Designing a minibinder against the antidote protein HigA

The binder covers a long surface of its target, a HigA-family addiction module antidote protein from Pseudomonadota. This surface runs from the target's N-terminal segment, along an extended loop and onto a group of helices, mixing charged and nonpolar side chains.

Target sequence: MTIRRQDVDAGRIDFKDMMRGSRKVYLPHPGRILMQEWLEPLDISAYRLAHELAVPLSRISAILNGKRSISADTALRLARFFSTSPNLWLGLQQAYDLDQERRLSGRQIESAVHPLGREAA

The 67-residue binder has an opening loop followed by two helices, joined by a short connecting loop.

Starting design: SEEDETIDFSEFTPDEREYLKAKFKQDIDIYEFQKEMGGPVPEALERKHKRNKRWLKSLEKYMKENQ

A model of the two together, with the target as the first chain:
């Protein structure tokens, strides 16, 4: 079976970053990973997740929409429910935060901060 | 059969192919991180991972043969 461009355009492969003109692939927010790789395949709603984690639905919704970070508290609850390490969720969040900061400030930081032992120009 | 799903890479521009390559590599890396850190990953995620690895291999072959 051969997948065509039109099948990709129908949402089978996410081109959101490219449609914004970016050639770099940035890390997705961990809430998107939670939604697409965990909740959807397991048929778990945001409402059910909030109930199972004993947290407000608004917290879960904000995380899934990329508007809120996964806190240590949320990571522990997710880890217990899904039988993962909490470091899975915190690691995804940390990687996302670093990726975003490199995009926003990376050149500024490299210009302002020099490695230990590097000769100044 | 499990080998069956492919992408027709001729329908994409060179810039789109570079983006696809980077995206497949990223999705593979994210899967491997989750597998390393977590307990059982959902079965659908494992299938998606195997598919992404096949697609990356095919894309790299296509780009090499059509450069």
């Amino acid at each position: 079976m051969t997948i065509r461009r039109q099948d990709v355009d129908a949402g089978r492969i996410d081109f959101k970053d490219m449609m914004r003109g970016s050639r770099k692939v940035y890390l997705p927010h961990p809430g998107r990973i939670l939604m697409q790789e965990w909740l959807e395949p397991l048929d778990i709603s945001a409402y059910r997740l909030a109930h199972e984690l004993a947290v407000p639905l608004s917290r879960i919704s904000a995380i899934l929409n990329g508007k809120r970070s996964i806190s240590a508290d949320t990571a522990l609850r997710l880890a217990r429910f899904f039988s993962t390490s909490p470091n899975l969720w915190l690691g995804l969040q940390q990687a996302y935060d670093l990726d975003q900061e490199r995009r926003l400030s990376g050149r500024q930081i490299e210009s302002a901060v020099h490695p230990l032992g590097r000769e100044a120009a | 059969s499990e080998e069956d799903e492919t992408i027709d890479f001729s329908e994409f521009t060179p810039d789109e192919r570079e983006y696809l390559k980077a995206k497949f590599k990223q999705d593979i890396d994210i899967y491997e991180f989750q597998k390393e850190m977590g307990g059982p990953v959902p079965e659908a995620l494992e299938r998606k991972h195997k598919r992404n690895k096949r697609w990356l291999k095919s894309l790299e072959k296509y780009m090499k043969e059509n450069q």

All structures are computed, and each binding outcome is a prediction from the modeled interface, not a measurement. Each variant is made from and compared with the working design, meaning the best so far.

1. What happens when E11F in the binder's opening loop joins D15E, L20E and K23A in helix 1? Prediction: the variant is a far poorer predicted binder. Beforehand, E11 touches target R4 and R5, D15 pairs with target R23, L20 rests on target I13 and F15, and K23 meets target V25. Afterward, the binder cannot be placed reliably. A charge at the nonpolar L20 contact is a plausible cause, but no substitution is isolated.

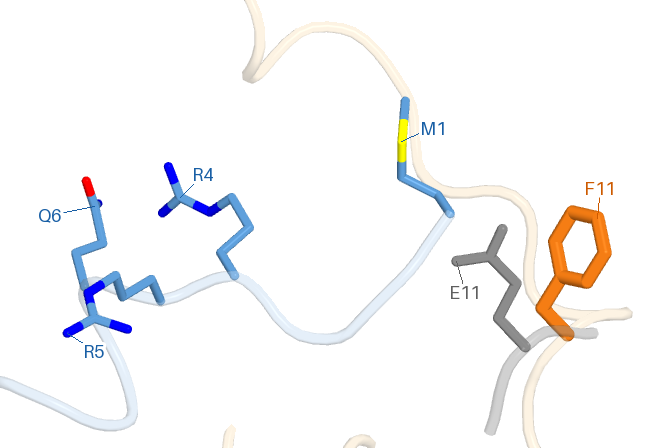
E11F is shown near target R4, R5 and Q6, with the old side chain gray, the new one orange and target residues blue. In every panel, a dashed line is a polar contact in that particular model; the text follows the consensus of the predictions, so the two can differ.

2. How does E11L fare alone? Prediction: expected affinity is about the same, so the starting design stays. Glutamate lies against target R4 and R5 and hydrogen-bonds to the R5 backbone, whereas leucine only grazes R5. Binder E5 and D8 also lose contacts with target I3, suggesting that this loop tolerates some loosening.

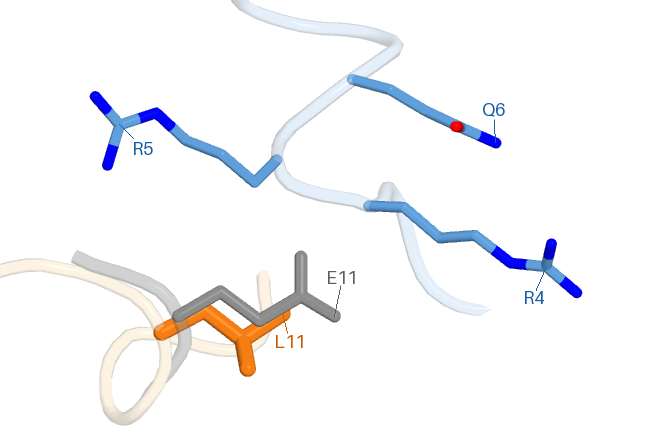
E11L is shown beside target R4, R5 and Q6.

3. What does Y19R do in helix 1? Prediction: it is expected to reduce affinity. Tyrosine nestles among target F15, D17, M18 and V25, while the arginine variant has no dependable bound arrangement. An aromatic ring probably suits this largely nonpolar patch better than a flexible, charged chain.

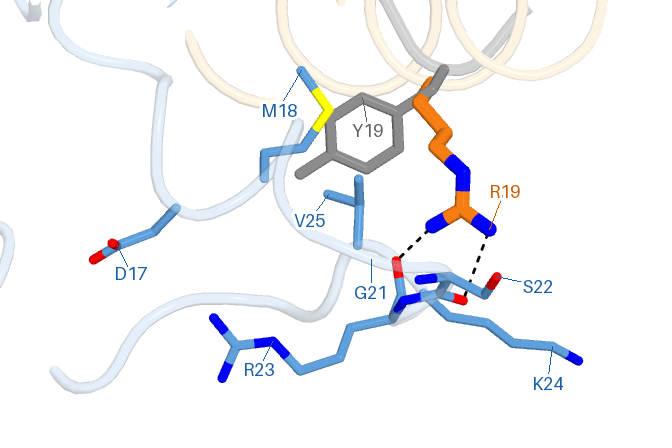
Y19R is shown with target residues including D17, M18 and V25.

4. Does T6S in the opening loop matter? Prediction: it performs about equally in silico and is not kept. Serine loses threonine's additional hydrogen bonds to target M1 and T2 but preserves the backbone pairing with target M1 and I3. That pairing may be the more important part.

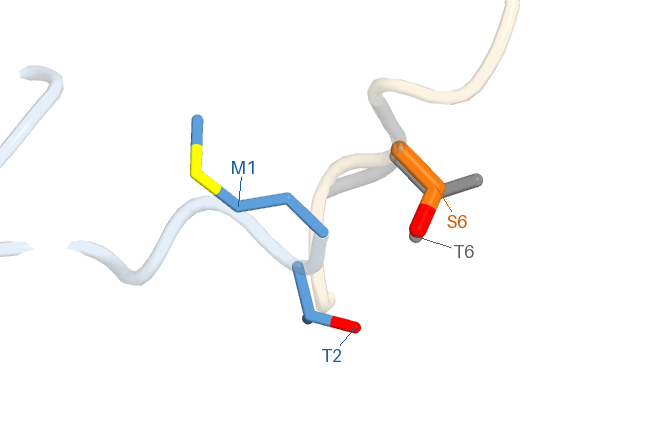
T6S is shown next to target M1 and T2.

5. What about a neutral, polar side chain in the same loop, E11N? Prediction: modeled affinity hardly changes, and E11 stays. Asparagine gives up the contacts with target R4 and R5, and binder E5 and D8 again lose contacts with target I3. Meanwhile, binder E16 reaches target F15 and binder E18 reaches target R23, which may compensate.

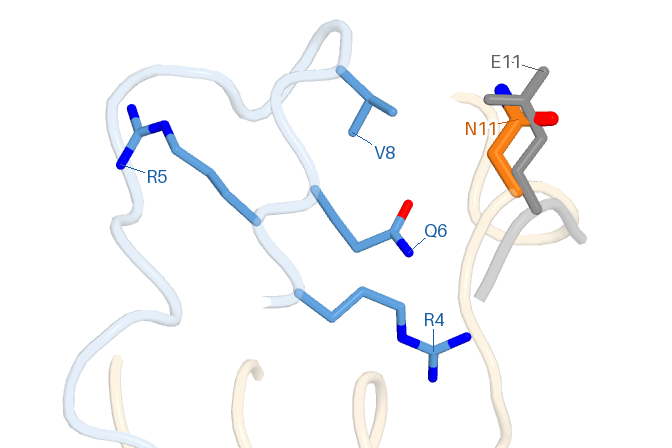
E11N is shown with target R4, R5, Q6 and V8.

6. How does helix 2 respond to A44G? Prediction: the variant underperforms by a wide margin in silico. Alanine's methyl group touches target P41, and without it no trustworthy complex emerges. Glycine also tends to destabilize helices, so the cost may involve the binder's fold as well as this small contact.

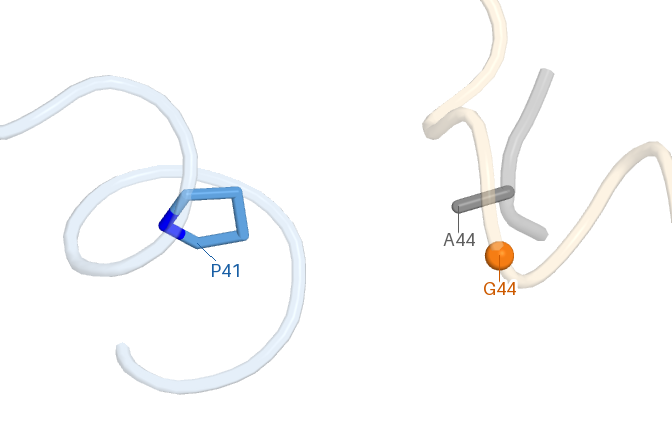
A44G is shown beside target P41.

7. What follows from an acidic residue in each loop, T6D and M37E? Prediction: the pair is expected to reduce affinity sharply. T6 hydrogen-bonds with target M1, T2 and I3, and M37 lies against target N87 and L88; where their replacements sit is uncertain. A charge beside L88 could be unfavorable, though T6D may contribute too.

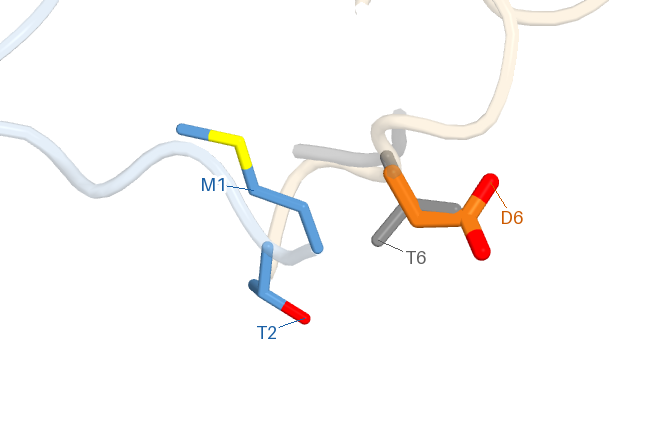
T6D is shown near target M1 and T2, with the variant laid onto the earlier design's pose.

8. What does Q34M bring to the end of helix 1? Prediction: this is a better predicted binder, and it becomes the working design. Glutamine hydrogen-bonds to target W38 and touches L88, while methionine packs against target W38, L88 and L92. Binder M37 and G39 gain backbone hydrogen bonds to target S85, although some packing by binder I30, F33 and P42 is lost. A flexible, nonpolar chain appears to suit this hydrophobic cluster better than an amide.

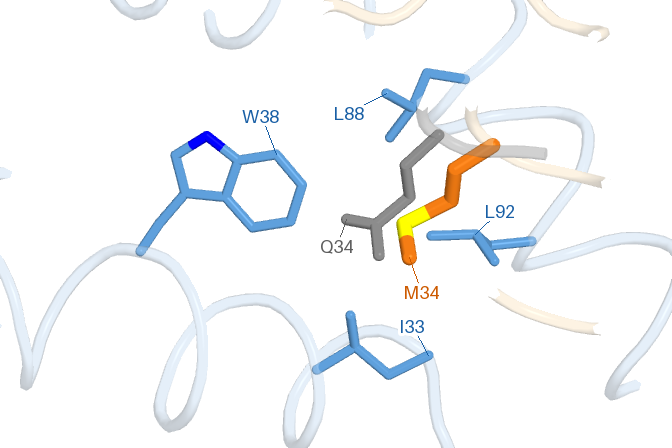
Q34M is shown among target I33, W38, L88 and L92.

9. How do E16L and Q26S in helix 1 combine with M37V and P40L in the connecting loop? Prediction: they give a much poorer predicted binder. In the working design, E16 forms a salt bridge with target R5, Q26 hydrogen-bonds to the backbone of target V25 and Y26, M37 meets target N87 and L88, and P40 makes only glancing contact. The variant cannot be positioned with confidence. Removing a charge and shortening two contacting side chains could each contribute.

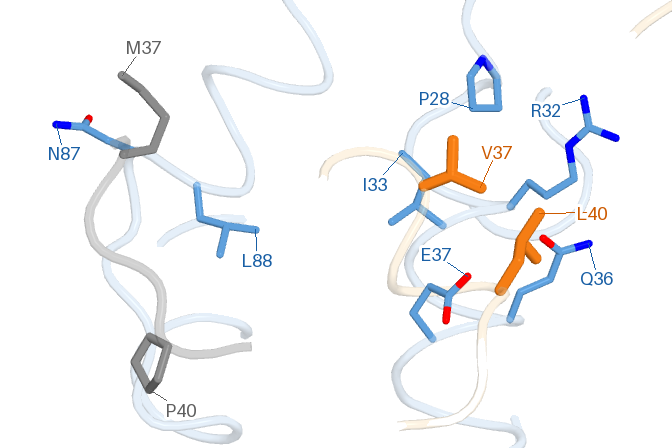
M37V and P40L are overlaid on the earlier design's pose, with target residues including I33, E37, N87 and L88.

10. What if two prolines are replaced, with P40I in the connecting loop and P42A in helix 2? Prediction: the variant underperforms in silico. I40, like proline, only brushes the target, while A42 loses the packing on target W38. Hydrogen bonds to target V25 and S85 disappear, although binder I30 and F33 regain some packing. One or both prolines may help shape the loop.

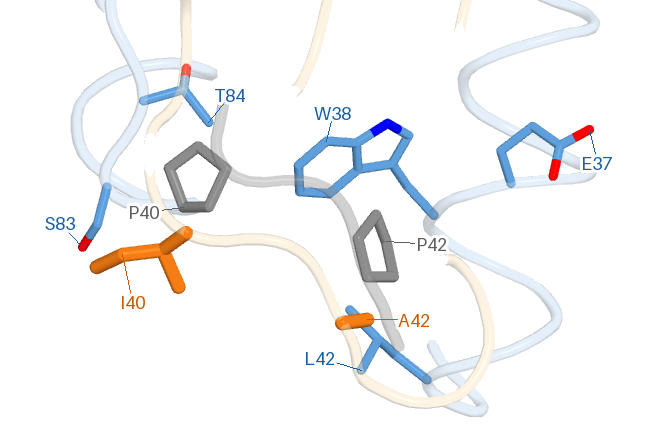
P40I and P42A are shown with target residues including W38, L42 and S83.

11. How do F12Y in the opening loop and M34F in helix 1 fare together? Prediction: they are expected to reduce affinity greatly. F12 sits against target R5, V8 and F15, and M34 against target W38, L88 and L92, but the variant yields no reliable placement. The added hydroxyl may be awkward to bury, or the rigid ring at position 34 may fit badly.

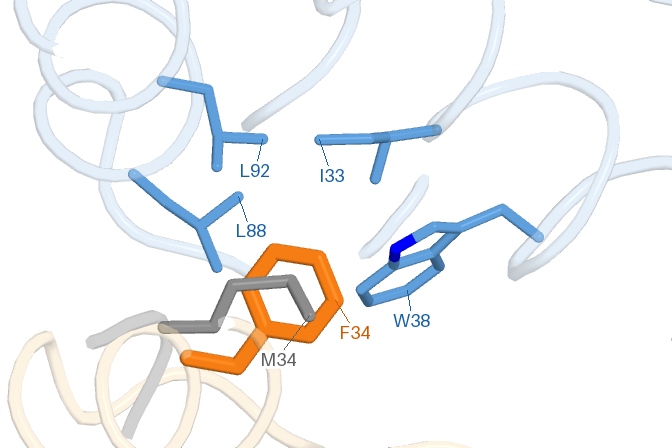
M34F is shown among target I33, W38, L88 and L92.

12. What is the effect of I30N in helix 1 with P40T in the connecting loop? Prediction: the result is a poorer predicted binder. Isoleucine rests on target L27 and P28, whereas asparagine merely skims target I33 and L92. Position 40 remains marginal, and binder G39 loses its backbone bond to target S85. Lost nonpolar packing is a likely cause, though the loop substitution may share responsibility.

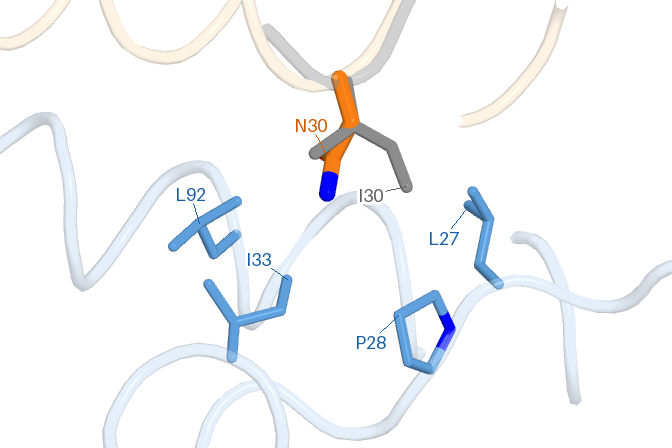
I30N is shown with target L27, P28, I33 and L92.

13. What does M34N do by itself in helix 1? Prediction: it underperforms severely in silico. Methionine's packing on target W38, L88 and L92 gives way to a complex too uncertain to interpret. Asparagine is polar like the original glutamine but shorter, so it probably neither fills nor complements this site.

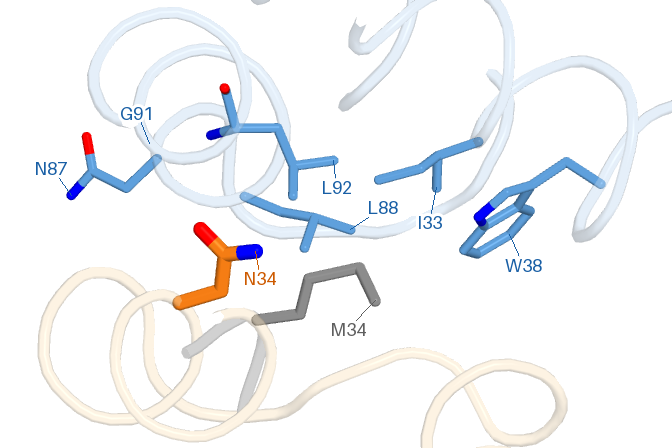
M34N is shown with target residues including W38, L88 and L92.

14. What comes of I7V in the opening loop with K35L in helix 1? Prediction: the pair is expected to enhance affinity, and both enter the working design. Valine keeps isoleucine's contact with target I3 and adds V8, while binder M37 gains target G91. Neither lysine nor leucine at position 35 steadily touches the target. Better loop packing or a steadier helix could explain the gain.

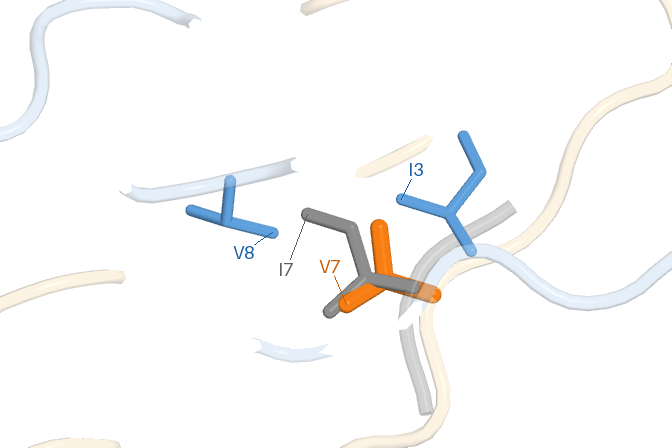
I7V is shown beside target I3 and V8.

15. How does the binder respond to D15E, D29N and E36K in helix 1, plus P42K in helix 2? Prediction: this variant outperforms the working design in silico, and all four are carried forward. Position 15 grazes target M18 before and after, positions 29 and 36 make no lasting contact, and K42 gives up proline's packing on target W38. These contacts do not explain the gain. The effect may be indirect: binder Y31 now hydrogen-bonds to target E37 and binder K23 meets target V25, although some other contacts fade.

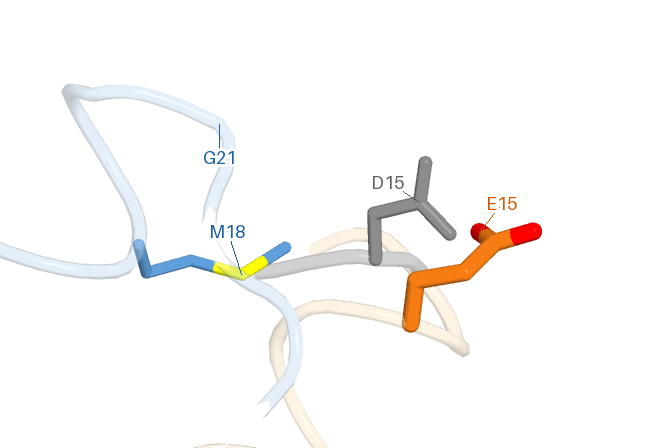
D15E is shown near target M18 and G21.

16. What happens when two acidic side chains are shortened, with E5D in the opening loop and E16D in helix 1? Prediction: expected affinity stays about level, so neither is kept. D5 loses the salt bridge to target R12 and only brushes target M1 and I3. D16 keeps the bridge to target R5 and adds one to R23, but leaves F15. Gains and losses may cancel.

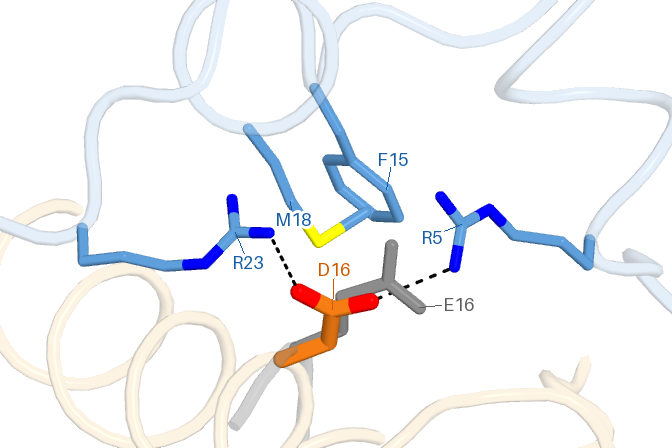
E16D is shown with target R5, F15, M18 and R23.

The best design overall is variant 15, which carries I7V, D15E, D29N, Q34M, K35L, E36K and P42K. It is a far better predicted binder than the start, and its interface is modeled with confidence.

Final design: SEEDETVDFSEFTPEEREYLKAKFKQDINIYEFMLKMGGPVKEALERKHKRNKRWLKSLEKYMKENQ

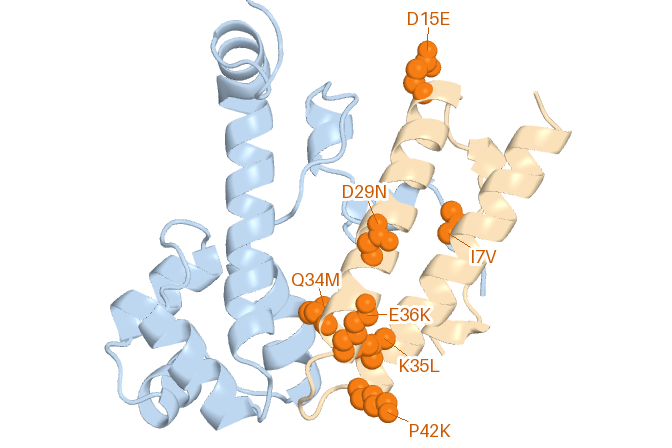
The final complex is shown with the target pale blue, the binder pale orange and side chains that differ from the start as orange spheres.

The predictions favor a nonpolar face along binder helix 1. The clearest preference is methionine at position 34, against target W38 and L88, where glutamine does less well and asparagine far less well. They also favor tyrosine over arginine at binder position 19, against target F15, M18 and V25, and alanine over glycine at position 44. Binder F12, L20, I30 and M37 supply further hydrophobic packing that seems worth keeping, though they are changed only in combinations.

Around this core, the favored design pairs its loop backbones with target M1, I3, S83 and S85. It also places an acidic residue at binder position 16 against target R5, and binder Y31 and K48 against target E37. Binder position 11 tolerates leucine or asparagine, and position 6 tolerates serine. The predictions argue against charged or polar side chains at the hydrophobic contacts and against glycine early in helix 2, and they suggest caution with binder P40, since every variant that replaces it, always alongside other substitutions, underperforms in silico.